# Mutating a minibinder against a Nocardiopsis 8-oxo-dGTP diphosphatase

A tryptophan on a surface loop is the landmark of this site on the 8-oxo-dGTP diphosphatase from Nocardiopsis. Facing it is a helical minibinder of 94 residues. All structures here are predicted, and every change in binding is a model's estimate rather than a measurement.

Target sequence: MADTDPAGCVVVITNGRGQVLLQLRDDIEGICWPGHWSLPGGHREAGESWERAARREVAEETGIVLDVVSEVSVDEHPGGQDRVFHADWDGAERDLVLGEGQALRFCDPDRLPAPVPPHIAHFIRQTAELKRTV

Starting binder: RFIFFSDREYILELLREIFEEYTRPEFIEALRERIENGNVSYSEFVYFFRKYLKDFIKENVEGGEALFNNEFKEAVYEVFMEYREEIWQEVKEQ

Here is the predicted structure of the unmutated complex.
């Protein structure tokens, strides 16, 4: 019971040009952030590590099979945990498979498309700052 | 009547006042209810925080939709971050 985690993870995927993969969410009533550009991600399933959940969700939503994800942040809150990961992937947009949402696009982190949720924009900036210090 | 769209400090003060005086109780109760039903991630906390503020402004501030720009969006998140610890504690108090 207490082991079930209703919260989720997102992955900041960057290519060799420093662009970030964004997913345009469905523009439908009743979901959060309809029609916004966000990061791929999802919930952890029972018995699954957060890293495995991140790789699985990315593969399902974008067709990208990631080897390594690096943890950017963990936030604990009354709804559970949220995790932000980073991964590098240097493929082309034409090789992506849209598994969810309206579109996938590699975007310049300094000129993000509109609209983007503010916490998503923050995670992208946070990831860029961490890469500079590494 | 002056609206200072680029005055970040004014927007922040307005959002703090609206949250503290008007939207806080309804926002907290809605989140408690959603947590009991298993539907609240960080993204949802931010979404509803912004939604209650925007809805209040649309309903109660003449011409308030002119405030809904990138500067407003950043200010909302900044205010959310200022109140985050209080929000977490208040939501847990059941």
């Amino acid at each position: 019971m207490a082991d079930t985690d209703p919260a989720g993870c997102v992955v900041v995927i960057t290519n060799g040009r420093g662009q970030v993969l964004l997913q345009l969410r469905d523009d439908i009533e009743g979901i959060c952030w309809p029609g916004h550009w966000s990061l791929p991600g999802g919930h952890r399933e029972a018995g699954e590590s957060w890293e495995r959940a991140a790789r699985r969700e990315v593969a399902e939503e974008t067709g990208i099979v990631l080897d390594v994800v690096s943890e950017v942040s963990v936030d604990e809150h009354p709804g559970g945990q949220d995790r932000v990961f980073h991964a590098d992937w240097d493929g082309a947009e034409r090789d992506l498979v849209l598994g969810e949402g309206q579109a996938l696009r590699f975007c310049d982190p300094d000129r993000l498309p509109a609209p983007v949720p503010p916490h998503i924009a923050h995670f992208i900036r946070q990831t860029a700052e961490l890469k500079r210090t590494v | 009547r002056f609206i200072f769209f680029s005055d970040r400090e004014y927007i922040l003060e307005l959002l703090r006042e609206i949250f503290e005086e008007y939207t806080r109780p309804e926002f907290i109760e809605a989140l408690r209810e959603r947590i009991e039903n298993g539907n609240v991630s960080y993204s949802e906390f931010v979404y509803f925080f912004r939604k209650y503020l925007k809805d209040f402004i649309k309903e109660n501030v003449e011409g308030g939709e002119a405030l809904f720009n990138n500067e407003f969006k950043e200010a909302v998140y900044e205010v959310f971050m200022e109140y985050r610890e209080e929000i977490w504690q208040e939501v847990k108090e059941q």

The binder's second helix lies across the site, from the target's Cys32 and Trp33 past His119 to Asp75, His77, Pro78 and Asp82. Its third helix runs from the target's Pro118 and His122 to Asp75 and Pro78. Each round makes one mutation in the running best, which at first is the starting binder.

## Round 1: S43E

Q: Binder Ser43, in helix 2, hydrogen-bonds to the target's Trp33 and His119. What happens when it becomes glutamate?

A: The variant is a far poorer predicted binder, so serine stays. The model finds no reliable placement for it. In this design, a longer, charged side chain may be hard to accommodate where serine makes its short hydrogen bonds.

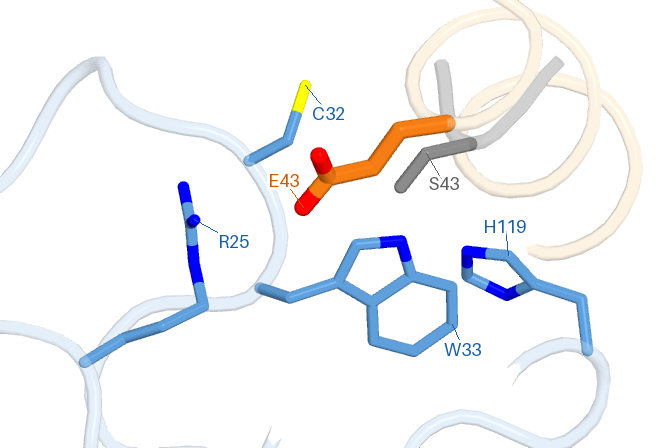
S43E, with the old side chain in gray, the new one in orange, and target residues Arg25, Cys32, Trp33 and His119 in blue. Dashes in these pictures mark polar contacts in a single prediction; only those that persist from model to model count as bonds in the text.

## Round 2: N70Q

Q: Binder Asn70, in helix 3, has no consistent contact with the target. Does lengthening it to glutamine matter?

A: The variant outperforms the start in silico and becomes the running best. Gln70 shows no consistent contact at this stage either, so the contacts leave the gain unexplained.

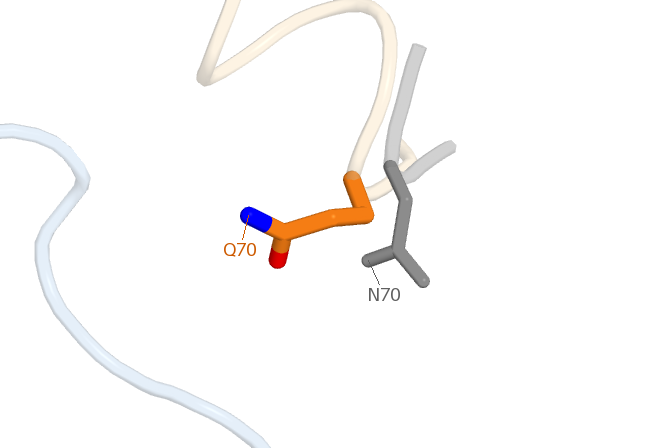
N70Q, with no target residue near enough to draw.

## Round 3: K73R

Q: Binder Lys73, in helix 3, rests against the target's Pro118. How does arginine, with the same charge, compare?

A: It is computed to be strongly unfavorable, and lysine is kept. No convincing complex emerges. Perhaps lysine's slim chain fits beside the proline ring where arginine's broad tip cannot.

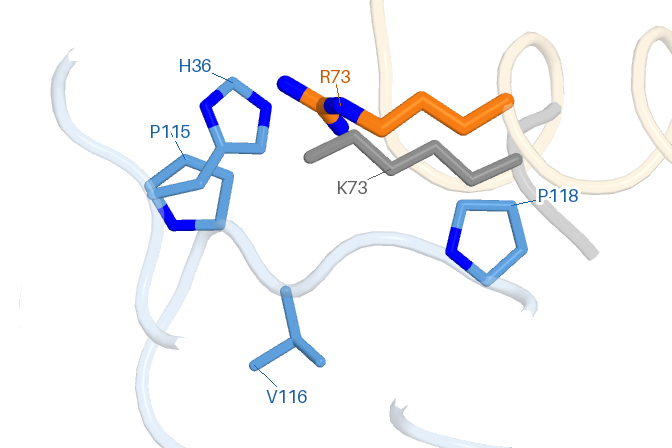
K73R beside target His36, Pro115, Val116 and Pro118.

## Round 4: V40L

Q: Binder Val40, in the loop before helix 2, grazes the target's Ala7, His77 and Gly79. What does leucine do here?

A: By the model, the variant is much less likely to bind, and it is dropped. Its position on the target is uncertain. Such faint contacts explain little, though compact, branched valine may help shape the loop.

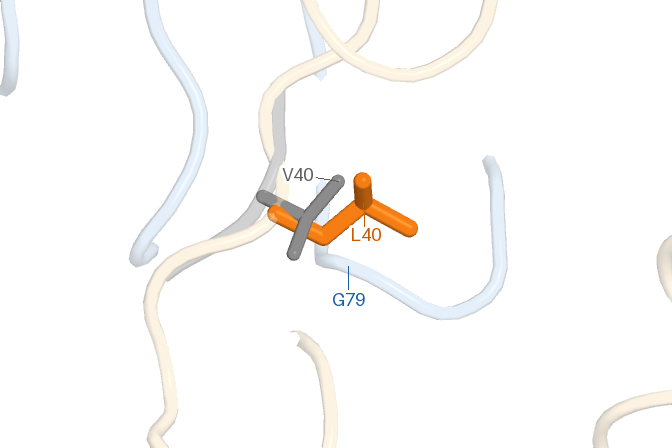
V40L laid onto the earlier design's pose, near target Gly79.

## Round 5: S41A

Q: Binder Ser41, in the same loop, brushes the target's Ala7, His77 and Asp82. What if alanine removes its hydroxyl?

A: The variant underperforms badly in silico, leaving the running best unchanged. The model cannot place it with confidence. A serine just before a helix often caps it by bonding to the backbone, and that role may be lost here.

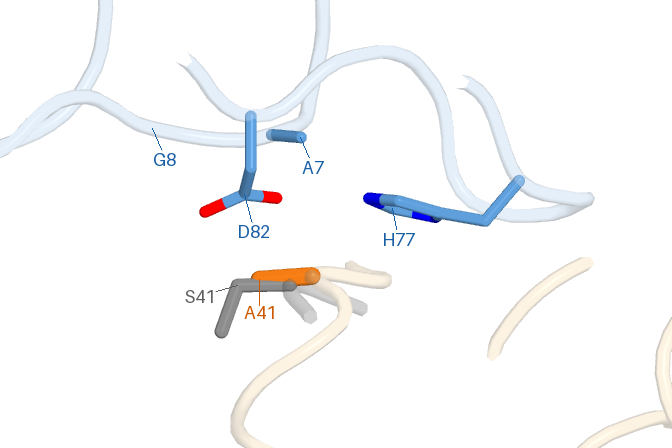
S41A overlaid on the earlier pose, with target Ala7, Gly8, His77 and Asp82.

## Round 6: Y77W

Q: Binder Tyr77, in helix 3, nestles against the target's Pro118, His119 and His122. How does tryptophan fare?

A: Predicted binding is far poorer, so tyrosine remains. There is no dependable bound structure to inspect, but the double ring is plausibly too bulky for this spot on the target's helix.

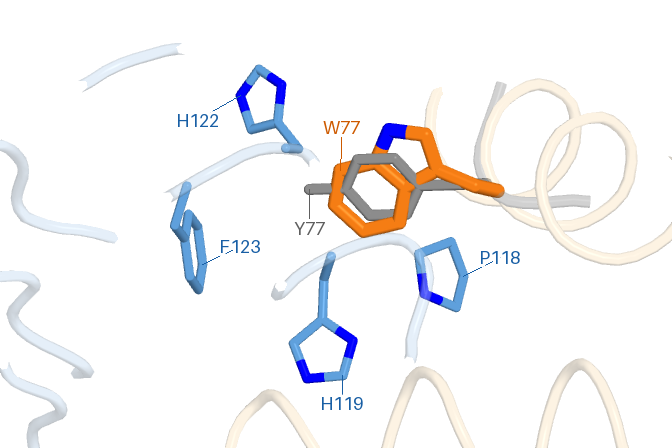
Y77W with target Pro118, His119, His122 and Phe123.

## Round 7: S41E

Q: Binder Ser41 lies at the fringe of the target's Ala7, His77 and Asp82. What about glutamate at this loop position?

A: This mutation is computed to be highly unfavorable and is discarded. The binder again has no settled placement. Repulsion from target Asp82 could contribute, but alanine's similar result points to the loss of serine itself.

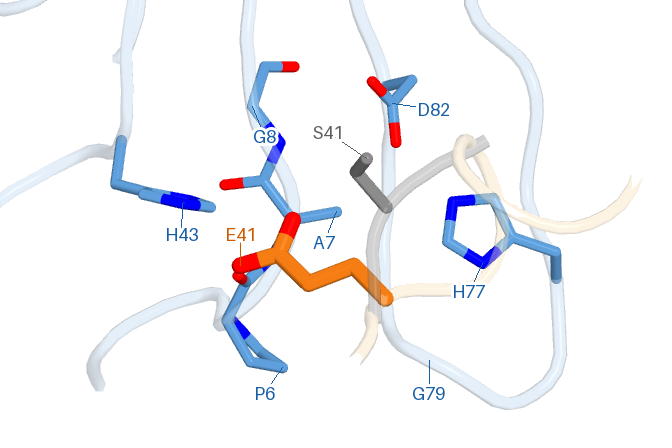
S41E laid onto the earlier pose, among target residues including Ala7, His43, His77 and Asp82.

## Round 8: S43W

Q: Binder Ser43 links the target's Trp33 and His119 through hydrogen bonds. What follows if tryptophan takes its place?

A: The model rates binding as much less likely, and serine is retained. No trustworthy arrangement appears, possibly because a large, rigid ring has little room between the two target rings.

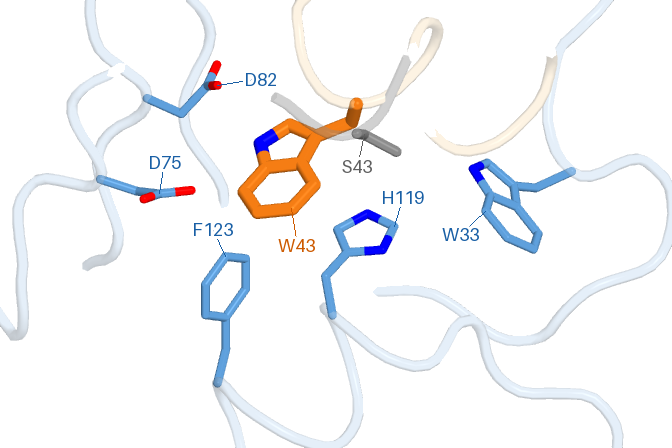
S43W with target Trp33, Asp75, Asp82, His119 and Phe123.

## Round 9: R84L

Q: Binder Arg84, in helix 3, forms a salt bridge with the target's Asp75. What is the effect of leucine?

A: The variant underperforms in silico by a wide margin, so arginine stays. The model settles on no clear complex. Leucine cannot pair with a carboxylate, and losing that pairing is the likely cost.

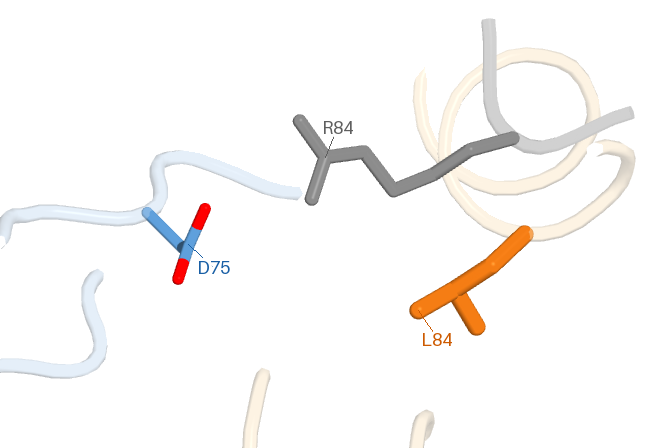
R84L overlaid on the earlier pose, opposite target Asp75.

## Round 10: W88Y

Q: Binder Trp88, in helix 3, leans on the target's His77 and Pro78. How does tyrosine compare?

A: It makes a better predicted binder, and W88Y joins N70Q in the running best. Tyr88 keeps both contacts and also touches and hydrogen-bonds to target Asp75. Elsewhere, binder Ile35 reaches target Gly79, while binder Tyr42 loses its packing against His77. The gain probably comes from a ring that still covers the loop while offering the aspartate a hydroxyl.

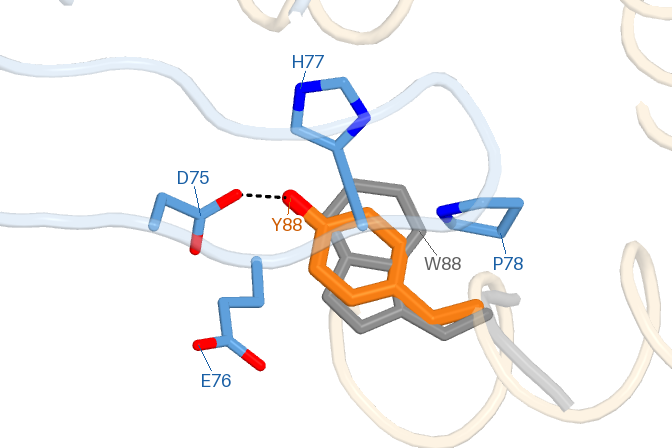
W88Y beside target Asp75, Glu76, His77 and Pro78.

## Round 11: E44L

Q: Binder Glu44, in helix 2, sits against the target's Cys32. What does a hydrophobic leucine change?

A: The change is computed to be very unfavorable and is not kept. No reliable complex is predicted, and the old contact does not explain why. The position may be partly exposed to water, which would suit glutamate.

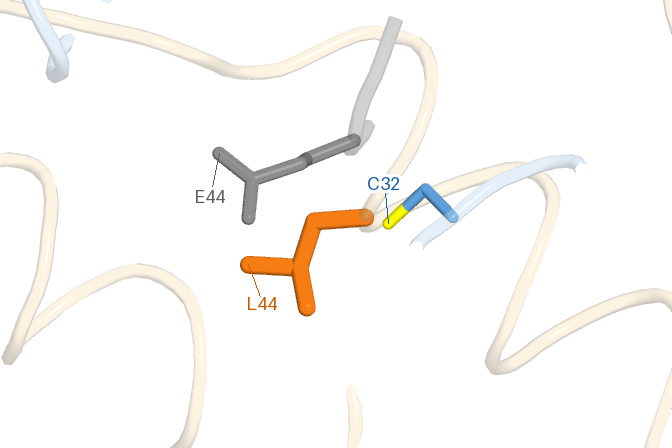
E44L laid onto the earlier pose, next to target Cys32.

## Round 12: R50Y

Q: Binder Arg50, in helix 2, lies along the target's Trp33. What happens with tyrosine there?

A: The variant outperforms the running best in silico and replaces it. Tyr50 keeps the contact with Trp33, and binder Tyr47 now also meets target Pro34. An aromatic ring likely complements the tryptophan better than a flexible, charged chain does here.

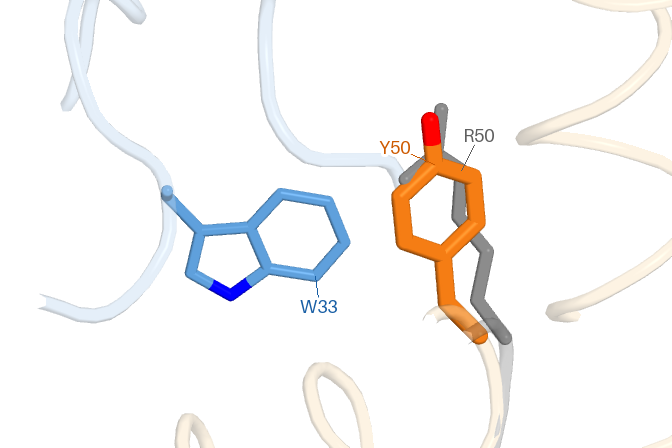
R50Y against target Trp33.

## Round 13: Y10D

Q: Binder Tyr10, in helix 1, makes no lasting contact with the target. Does aspartate make a difference?

A: Predicted binding is about the same, and the running best stands. Asp10 also stays out of the interface, which probably explains the indifference.

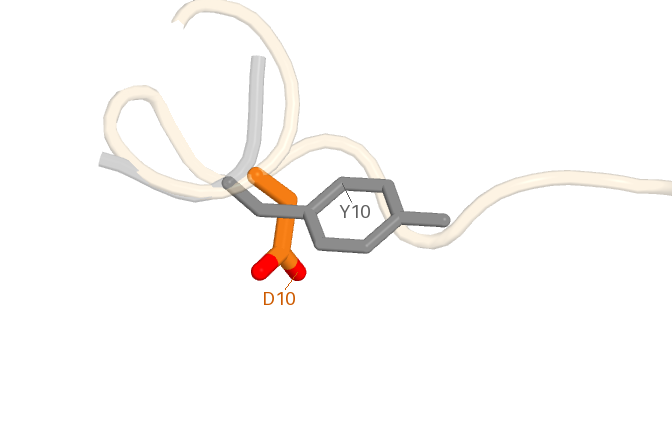
Y10D, with no target residue within drawing range.

## Round 14: Y77F

Q: Binder Tyr77 contacts the target's Pro118, His119 and His122. What if phenylalanine takes away its hydroxyl?

A: The two designs are roughly level in silico, so tyrosine stays. Phe77 keeps the same partners, and binder Tyr42 gains a backbone hydrogen bond to target His77. Together with Y77W, this suggests that ring size matters more than the hydroxyl.

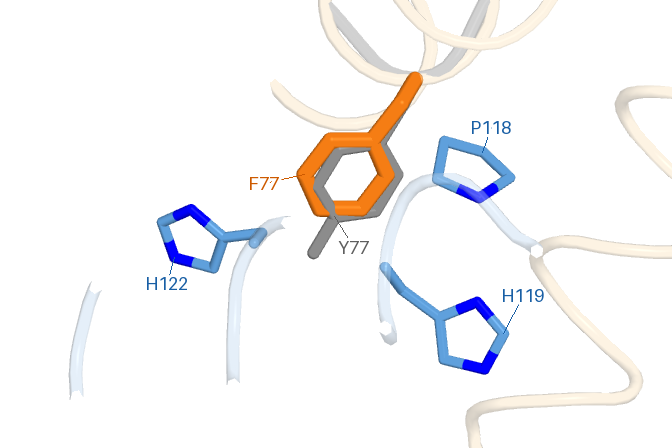
Y77F with target Pro118, His119 and His122.

## Round 15: S43E

Q: Binder Ser43 still bonds to the target's Trp33 and His119. How does glutamate fare now that the design carries N70Q+W88Y+R50Y?

A: This time it is computed to be about neutral, and it is not adopted. Glu43 gives up serine's hydrogen bonds, forms a salt bridge with target Arg25, and touches Cys32 and Trp33. Binder Val46 and Phe48 lose contact with Trp33 and Cys32 respectively, while binder Tyr42 gains a backbone hydrogen bond to His77. Gains and losses appear to cancel. The contrast with round 1 suggests that the accumulated mutations help the interface absorb the change, though none can be singled out.

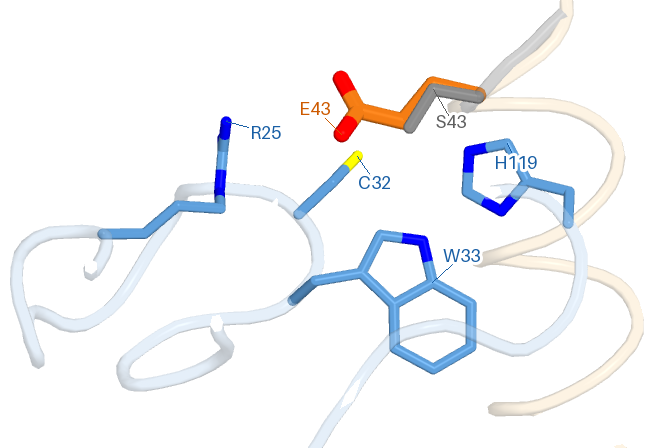
S43E with target Arg25, Cys32, Trp33 and His119.

## Round 16: N39R

Q: In the running best, the binder's loop residue Asn39 touches the target's Pro6 and hydrogen-bonds to His43. What does arginine do?

A: By the model, binding is about equally likely, and asparagine is kept. Arg39 only skims Pro6, while binder Tyr42 gains a backbone hydrogen bond to target His77. The bond to His43 seems dispensable, or its loss is offset.

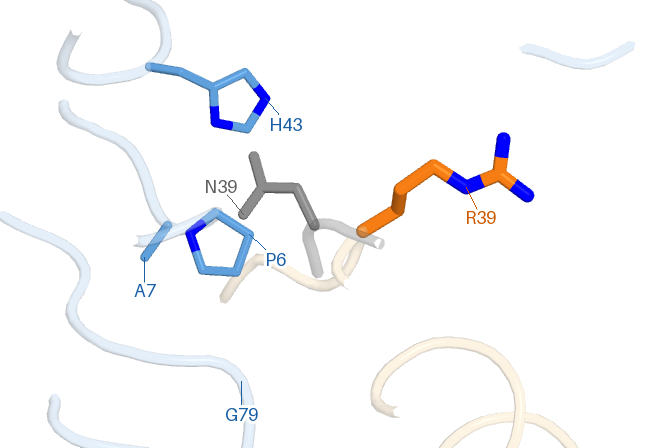
N39R near target Pro6, Ala7, His43 and Gly79.

## Round 17: Y42L

Q: Binder Tyr42, in helix 2, packs among the target's Asp75, Asp82, His119 and Phe123, with a backbone hydrogen bond to Asp82. How does leucine compare?

A: Little changes in predicted binding, so tyrosine remains. Leu42 keeps all of these contacts except His119. Binder Ser43 loses its hydrogen bond to that histidine, and binder Phe48 leaves target Cys32. Leucine apparently supplies enough hydrophobic bulk, and the backbone bond needs no ring.

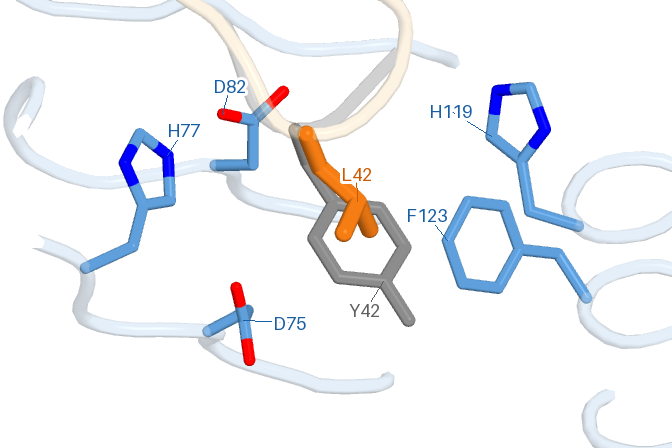
Y42L among target Asp75, His77, Asp82, His119 and Phe123.

## Round 18: I35S

Q: Binder Ile35, in helix 1, covers the target's Pro78 and Gly79. What comes of a small, polar serine?

A: The variant roughly matches the running best in silico and is not carried forward. Ser35 hardly reaches Pro78. Binder Phe45, Tyr88, Val91 and Lys92 also surround that proline, which may make isoleucine redundant.

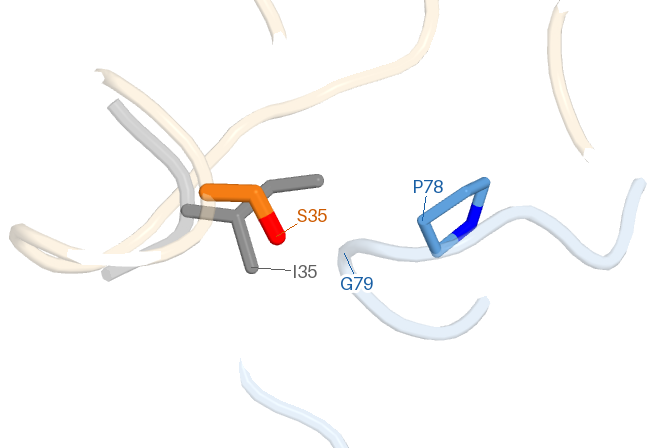
I35S beside target Pro78 and Gly79.

## The final design

The overall best carries N70Q+W88Y+R50Y and is a far better predicted binder than the start, with a confidently modelled interface. In that structure, binder Gln70 hydrogen-bonds to the backbone of target Val116. The bond is not evident in round 2, so it is only a tentative explanation for that gain. Binder Lys73 also reaches target Trp33 and His36, and binder Glu74 forms a salt bridge with target Arg125.

Final sequence: RFIFFSDREYILELLREIFEEYTRPEFIEALRERIENGNVSYSEFVYFFYKYLKDFIKENVEGGEALFNQEFKEAVYEVFMEYREEIYQEVKEQ

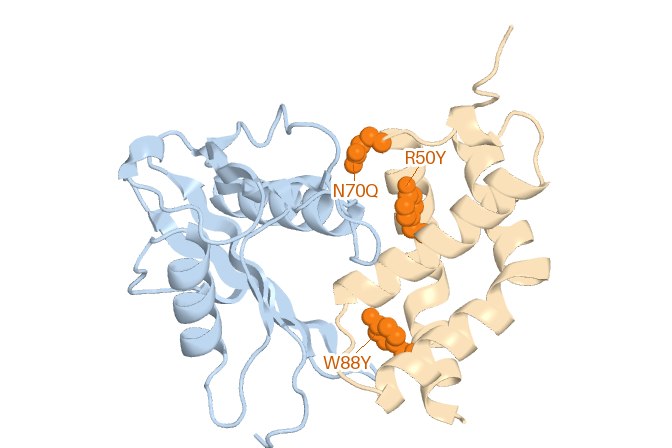
The whole final complex, with the target in pale blue, the binder in pale orange, and side chains that differ from the start as orange spheres.

## What this target wants from a binder

The predictions favor aromatic rings at both ends of the site. Binder Tyr47 and Tyr50 meet the target's Trp33 loop, while binder Phe45 and Tyr88 meet His77 and Pro78. Target Asp75 appears to want polar partners, a positive charge from binder position 84 and a hydroxyl from 88. Against the target helix bearing Pro118, His119 and His122, the model prefers lysine at 73 and a single aromatic ring at 77.

Around the start of binder helix 2, the predictions favor keeping Val40, Ser41 and Glu44, with tyrosine or leucine at 42. Serine is the safest choice at 43, where glutamate is tolerated only in the later design. Binder positions 10, 35 and 39 accept the substitutions tried with little computed effect.

The changes to avoid, by the model, are tryptophan at 43 or 77, arginine at 73, leucine at 40, 44 or 84, and alanine or glutamate at 41.